Researcher: The target is a BrnT family toxin from Burkholderiaceae: MEIEFDPAKDAGNRRKHGVSLAVAAELNWRAAQVEADDRFDYEEDRFIGYAPLGERVYCVAFTYRGDAVRIISLRKANRREVQRYEQQT

The starting nanobody is: QVQLVESGGGLVQPGGSLRLSCAASGFTMYKRGMTWVRQAPGKGPEWIAVIRQEVVVYRTDSTKGRFTISRDNAKNTLYLQMTSLKPEDTALYYCAKKNIRRKTLDYRGPGTQVTVSS

Here is the predicted structure of the unmutated complex.
């Protein structure tokens, strides 16, 4: 799966969250839980997913751009989000 | 010539497991939205899950945690792993290539029957 991101957005994400957008390439995307959307026809450009990397769960905002997944933001999930992720796995 | 062929259905007891397969030919599924849909007698179709590339982008609540969509890109094959089966899961299950830009299916298979009976 091809991962891409804007370098300026990466710099901002590092300052705000202490995490590079490049880390998204290391997520376990197969275990991702994307927030439910009853429309499921993907007319929206943006998705929010929760995916593990090791023992941590991350929250990733992304979109599809052609054959690539473009990363908009990436941060560690908070405690409530981790609990929700674990209940749904 | 585009073809989707499902297999792996059958009769199973409640609590049992099945793995459905959908072999695709005539296109490469890896970049496409692929889905499993089920239809029980007298009910409308229910979209179970959608996968695009490595990401499951939709899962219906009724089967979340019990059913897992996946695929093998080398075999151009879509899977549905079903566990903890219930009588209400009895339906015709078919795979389909979803139109990314529309609420439509570009192509679907003939389906495989799953019957969960005590």
């Amino acid at each position: 799966m091809e991962i891409e991101f804007d370098p300026a957005k990466d710099a901002g994400n590092r300052r705000k969250h202490g995490v590079s957008l490049a880390v998204a390439a290391e997520l376990n995307w197969r275990a991702a839980q994307v927030e439910a959307d009853d429309r499921f026809d993907y007319e929206e450009d943006r998705f929010i997913g929760y995916a593990p990397l090791g023992e941590r769960v991350y929250c990733v905002a992304f979109t599809y751009r052609g054959d690539a997944v473009r990363i908009i933001s990436l941060r560690k999930a908070n405690r409530r989000e981790v609990q929700r992720y674990e209940q749904q796995t | 010539q585009v073809q989707l062929v499902e297999s792996g259905g059958g009769l199973v007891q409640p609590g049992g497991s099945l793995r459905l397969s959908c072999a695709a030919s005539g296109f490469t599924m890896y970049k496409r939205g692929m889905t499993w849909v089920r239809q029980a007698p007298g009910k409308g179709p229910e979209w179970i899950a959608v996968i695009r590339q490595e990401v499951v982008v939709y899962r219906t609540d009724s089967t979340k945690g019990r059913f897992t969509i996946s695929r093998d890109n080398a075999k151009n094959t879509l899977y549905l792993q079903m566990t903890s089966l219930k009588p209400e899961d009895t339906a015709l299950y078919y795979c389909a290539k979803k139109n990314i830009r529309r609420k439509t299916l570009d192509y679907r298979g003939p389906g495989t029957q799953v019957t969960v009976s005590s």

Modeller: Every structure and binding outcome here is computed, and none is measured.

Researcher: Numbering sequentially along each chain, what does V55I in the binder's CDR2 do?

Modeller: Predicted affinity increases. Valine rests against target M1 and W29; isoleucine keeps both and also reaches F62. Its extra carbon probably fills this hydrophobic patch better. This candidate becomes the template, the design that subsequent replacements are made on and compared with.

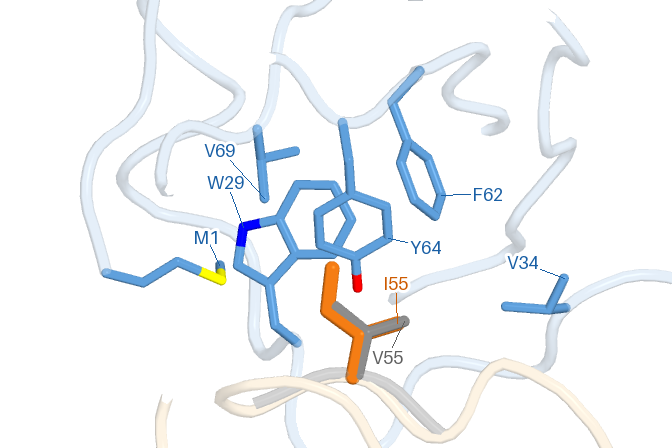
V55I, with the old side chain in gray, the new in orange, and target residues including M1, W29 and F62 in blue. Here and below, any dashes link polar atoms that lie close in one sampled model; the text goes by what most predictions agree on, which may be fewer bonds.

Researcher: And E54V, next door?

Modeller: Predicted binding is essentially unchanged. Glutamate lies against target M1, while valine also touches W29 and R30. The added contact brings no clear benefit, so the template keeps E54.

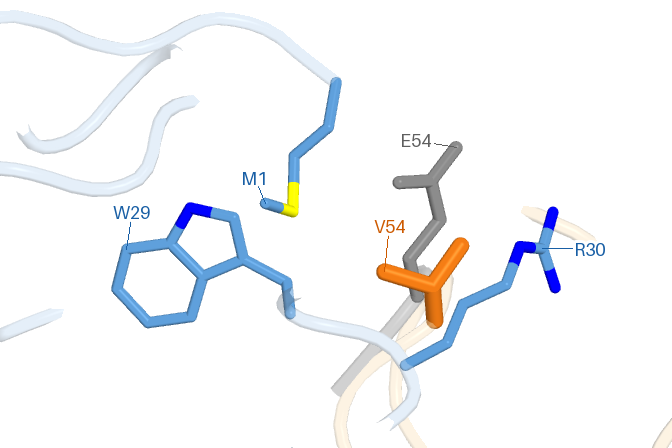
E54V beside target M1, W29 and R30.

Researcher: What about R52L+I55W in CDR2, together with R101N in CDR3?

Modeller: There is a large predicted loss, and the binder cannot be placed reliably. In the template, R52 lies against target Y64, makes a backbone hydrogen bond to it and bonds to the backbone of G66, while binder R101 forms a salt bridge with target E43. Both arginines go, and tryptophan may crowd the patch I55 fits, but this candidate cannot separate those effects.

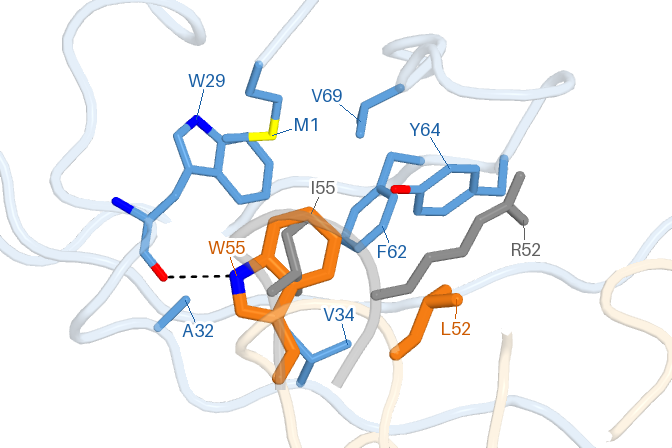
I55W and R52L with target residues including W29, F62 and Y64.

Researcher: How does R52T fare alone?

Modeller: Predicted affinity decreases sharply, again without a dependable pose. Threonine is probably too short to reproduce arginine's packing on target Y64 and its hydrogen bond to G66, which suggests that R52 anchors CDR2.

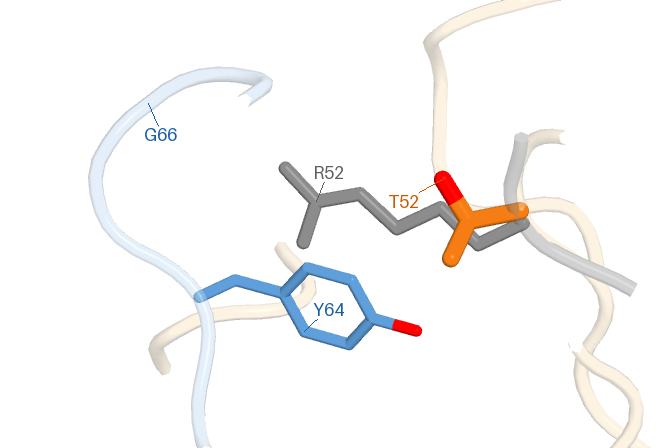
R52T beside target Y64 and G66.

Researcher: And R101S alone?

Modeller: Predicted binding stays about level. Serine gives up the salt bridge to target E43 and finds no lasting contact, so that charge pair seems dispensable. Exposed salt bridges often contribute little, because water solvates both partners well. The template stays.

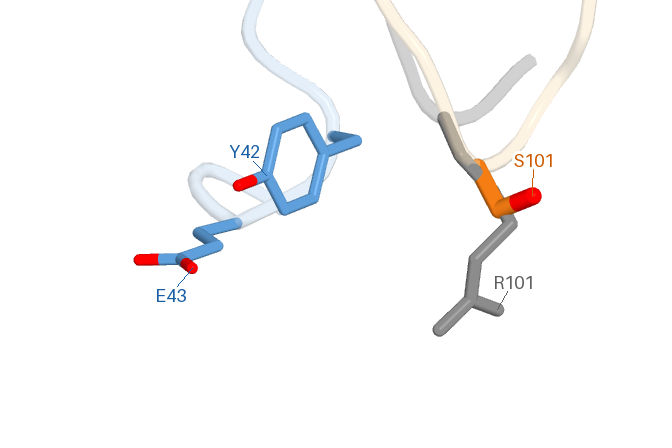
R101S near target Y42 and E43.

Researcher: What does K103R do, further along CDR3?

Modeller: It leaves predicted affinity much the same. Lysine only grazes target F40; arginine keeps the positive charge and lies more fully against the ring, but that does not earn it a place in the template.

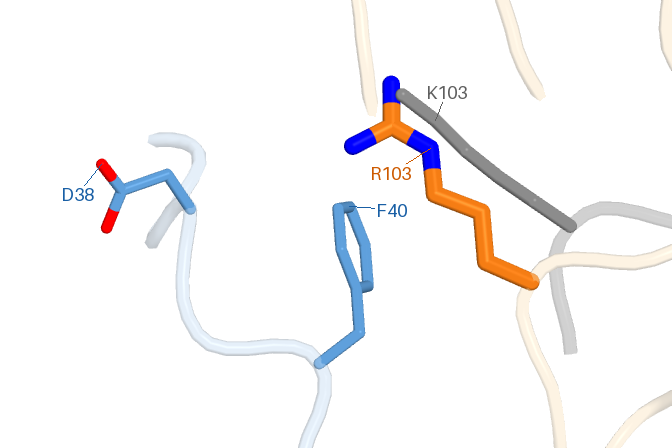
K103R near target D38 and F40.

Researcher: What happens with R52W+Q53V+K103L?

Modeller: Predicted binding is greatly reduced, with no trustworthy pose. Template Q53 touches target M1 and hydrogen-bonds to the D67 backbone, a bond valine's side chain cannot make, while binder K103 has little contact to lose. Given R52T, removing R52 could be enough to explain the result, though it is not isolated here.

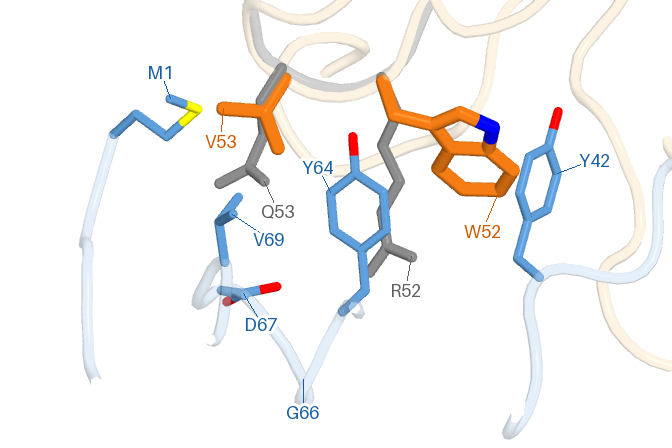
R52W and Q53V laid onto the template's pose, with target residues including M1, Y64, G66 and D67.

Researcher: And V50T+R59S+R102S?

Modeller: No clear predicted gain or loss follows. In CDR2, V50 brushes target F40 and Y42, and R59 brushes target A32 and Q33; R102 in CDR3 has no stable contact, nor does any of the new residues. The pose shifts: binder I55 and V57 meet target V34, and V57 gains E35 but loses Y64. These changes may offset one another, and the template is retained.

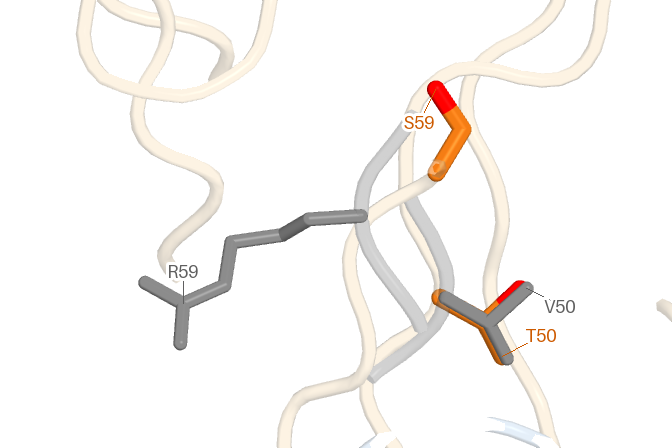
R59S and V50T, with the old binder laid onto the new pose and no target residue close enough to draw.

Researcher: How about R52Y+E54Y+V56L, all in CDR2?

Modeller: This is predicted to weaken binding severely, and no reliable pose emerges. In the template, E54 touches target M1 and V56 skims target V34. Their replacements may contribute, but the likeliest cause is losing R52, whose reach and hydrogen-bonding geometry a rigid aromatic ring would struggle to copy.

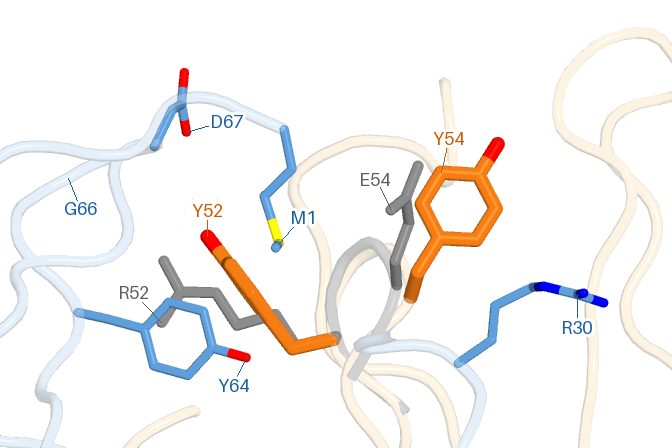
R52Y and E54Y laid onto the template's pose, with target residues including M1, R30, Y64 and G66.

Researcher: What about Y30T+Q53L+I55V?

Modeller: Predicted affinity decreases. In CDR1, threonine loses the hydrogen bond from Y30 to the target's M1 backbone. Leucine at 53 keeps target M1 and trades the D67 backbone bond for contact with Y64, while valine at 55 loses target F62. Undoing the favorable V55I plausibly contributes, but the individual shares are unresolved.

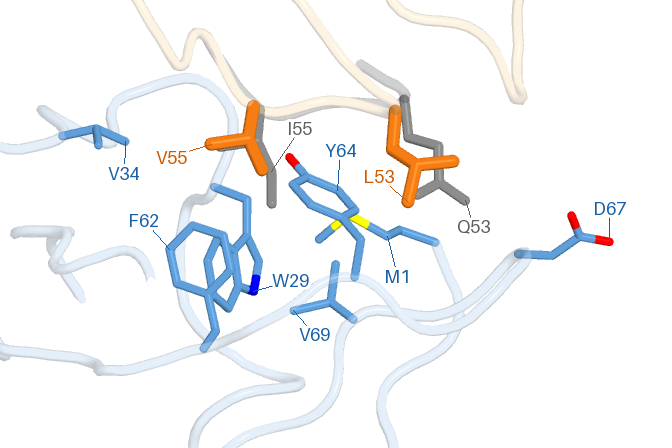
I55V and Q53L with target residues including M1, F62, Y64 and D67.

Researcher: And Q53G+V56I+K98A?

Modeller: The result is a predicted loss, with a shifted pose. Glycine drops the contacts with target M1 and D67, and may loosen the loop. In CDR3, alanine gives up K98's packing on target F40 and Y42 and its bond to the F40 backbone. Binder position 56 still only skims target V34. No single replacement can be blamed.

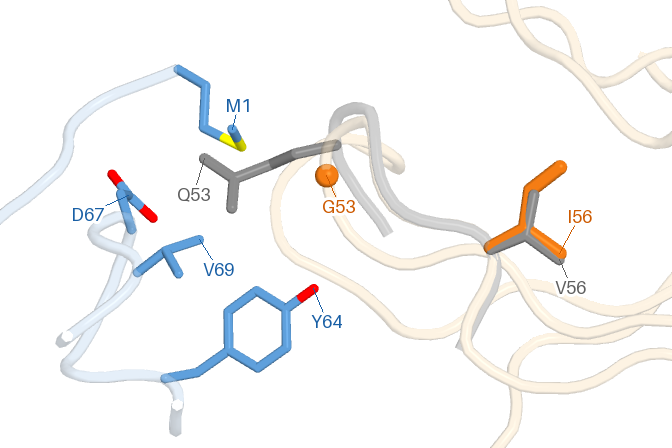
Q53G and V56I with target M1, Y64, D67 and V69.

Researcher: What does V56Y do by itself?

Modeller: Predicted binding is reduced. Despite its size, tyrosine makes only the same glancing contact with target V34. Its binder neighbor V57 gains V34 and loses Y64, so the cost may be indirect. A similar exchange accompanies V50T+R59S+R102S without penalty, however, so the contacts do not fully explain it.

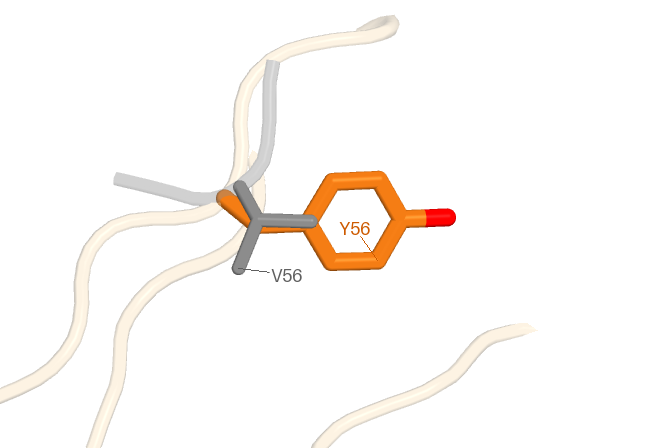
V56Y, with no target residue close enough to draw.

Researcher: And Y58F, also in CDR2?

Modeller: Predicted affinity holds roughly steady. Tyrosine rests on target F40, whereas phenylalanine, lacking the hydroxyl, keeps no consistent contact. That interaction appears to matter little, and the template still carries only V55I.

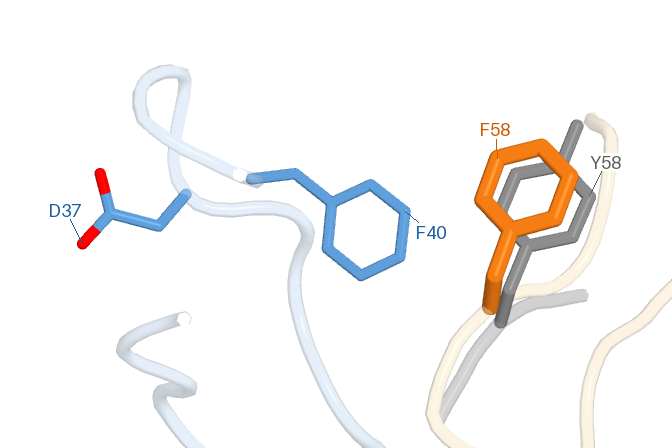
Y58F near target D37 and F40.

Researcher: What about Q53L on its own?

Modeller: Predicted binding is improved. Leucine forfeits the hydrogen bond to the target's D67 backbone but keeps M1 and adds Y64; elsewhere, binder K103 meets target D38. A nonpolar side chain probably suits the space between methionine and an aromatic ring better than an amide does. This suggests that the loss with Y30T+Q53L+I55V comes from the accompanying replacements. Q53L joins the template.

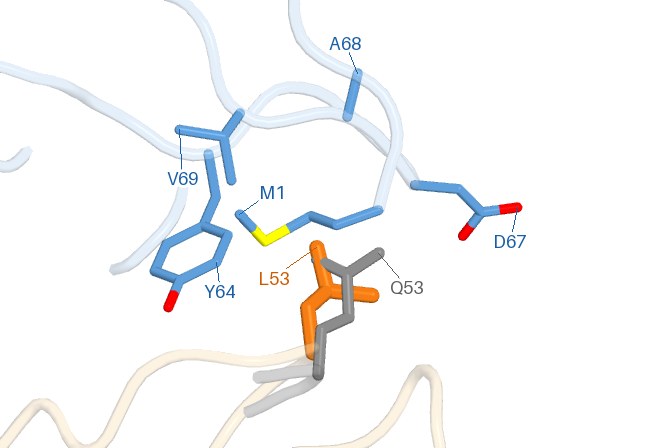
Q53L among target M1, Y64, D67, A68 and V69.

Researcher: How does K31S+R32S+K98A fare?

Modeller: It brings a predicted gain and becomes the template. In CDR1, S31 hydrogen-bonds to target D67 in place of lysine's salt bridge, and position 32 has no persistent contact before or after. A98 loses target F40. Meanwhile, binder L53 gains target D67, and binder V57 gains target F47. The hydrogen bonds from binder Y30 and R59 to the target backbone disappear, as does the contact of K103 with target D38. Smaller side chains may let CDR2 settle better, but no replacement can be credited alone.

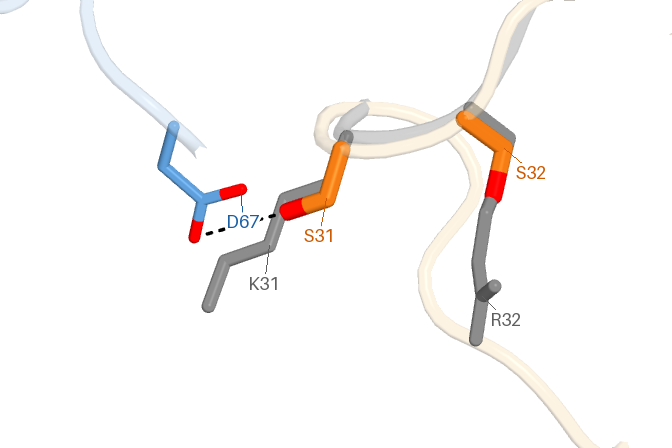
K31S and R32S near target D67.

Researcher: And R101H?

Modeller: Predicted binding is about the same. Arginine now bonds to the target's E43 backbone and lies against D45; histidine touches E44 and D45 and hydrogen-bonds to D45. One set of polar contacts seems as good as another on this acidic stretch, so R101 stays.

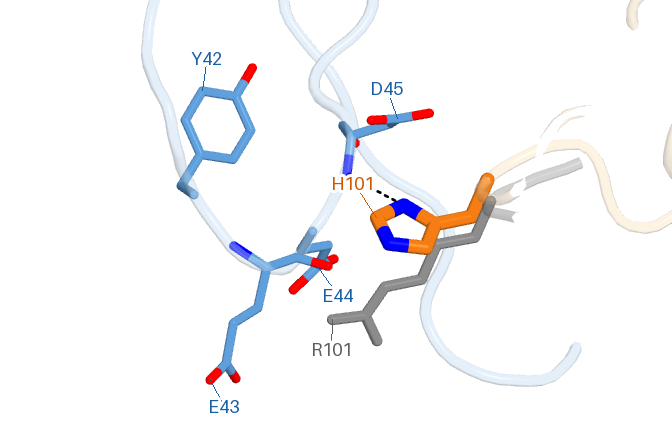
R101H beside target Y42, E43, E44 and D45.

Researcher: Which design ranks best overall?

Modeller: The one carrying K31S+R32S+Q53L+V55I+K98A, with a confidently modelled interface and a large predicted gain over the start: QVQLVESGGGLVQPGGSLRLSCAASGFTMYSSGMTWVRQAPGKGPEWIAVIRLEIVVYRTDSTKGRFTISRDNAKNTLYLQMTSLKPEDTALYYCAKANIRRKTLDYRGPGTQVTVSS

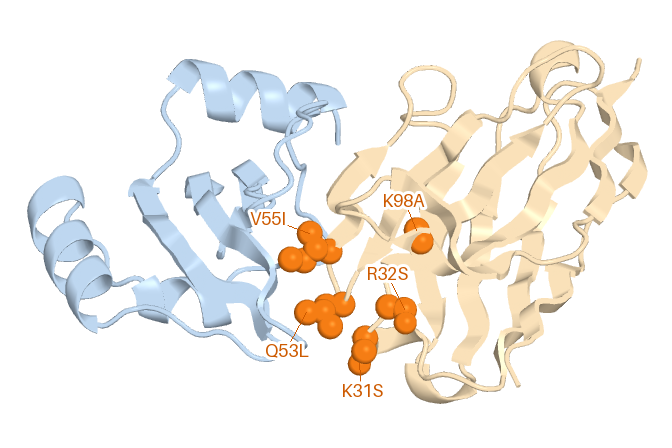
The whole final complex, with the target in pale blue, the binder in pale orange and side chains that differ from the start as orange spheres.

Researcher: So what does this target want from a binder?

Modeller: The predictions favor an interface carried by CDR2, with arginine at 52 against target Y64 and the G66 backbone. Around it they favor medium-sized aliphatic side chains: L53 on target M1, Y64, D67 and A68; I55 on target M1, W29, F62 and V69; and V57 on target F47 and Y64, although no candidate varies that position. Serine at 31, bonding to target D67, is favored as part of a set with small residues at 32 and 98.

They argue most strongly against replacing R52, since every candidate lacking it shows a large predicted loss. They also disfavor tyrosine at 56 and the combinations that shrink 53 or 55. Extra contacts from binder 54 or 103, and different ones from 101, leave predicted affinity about where it is.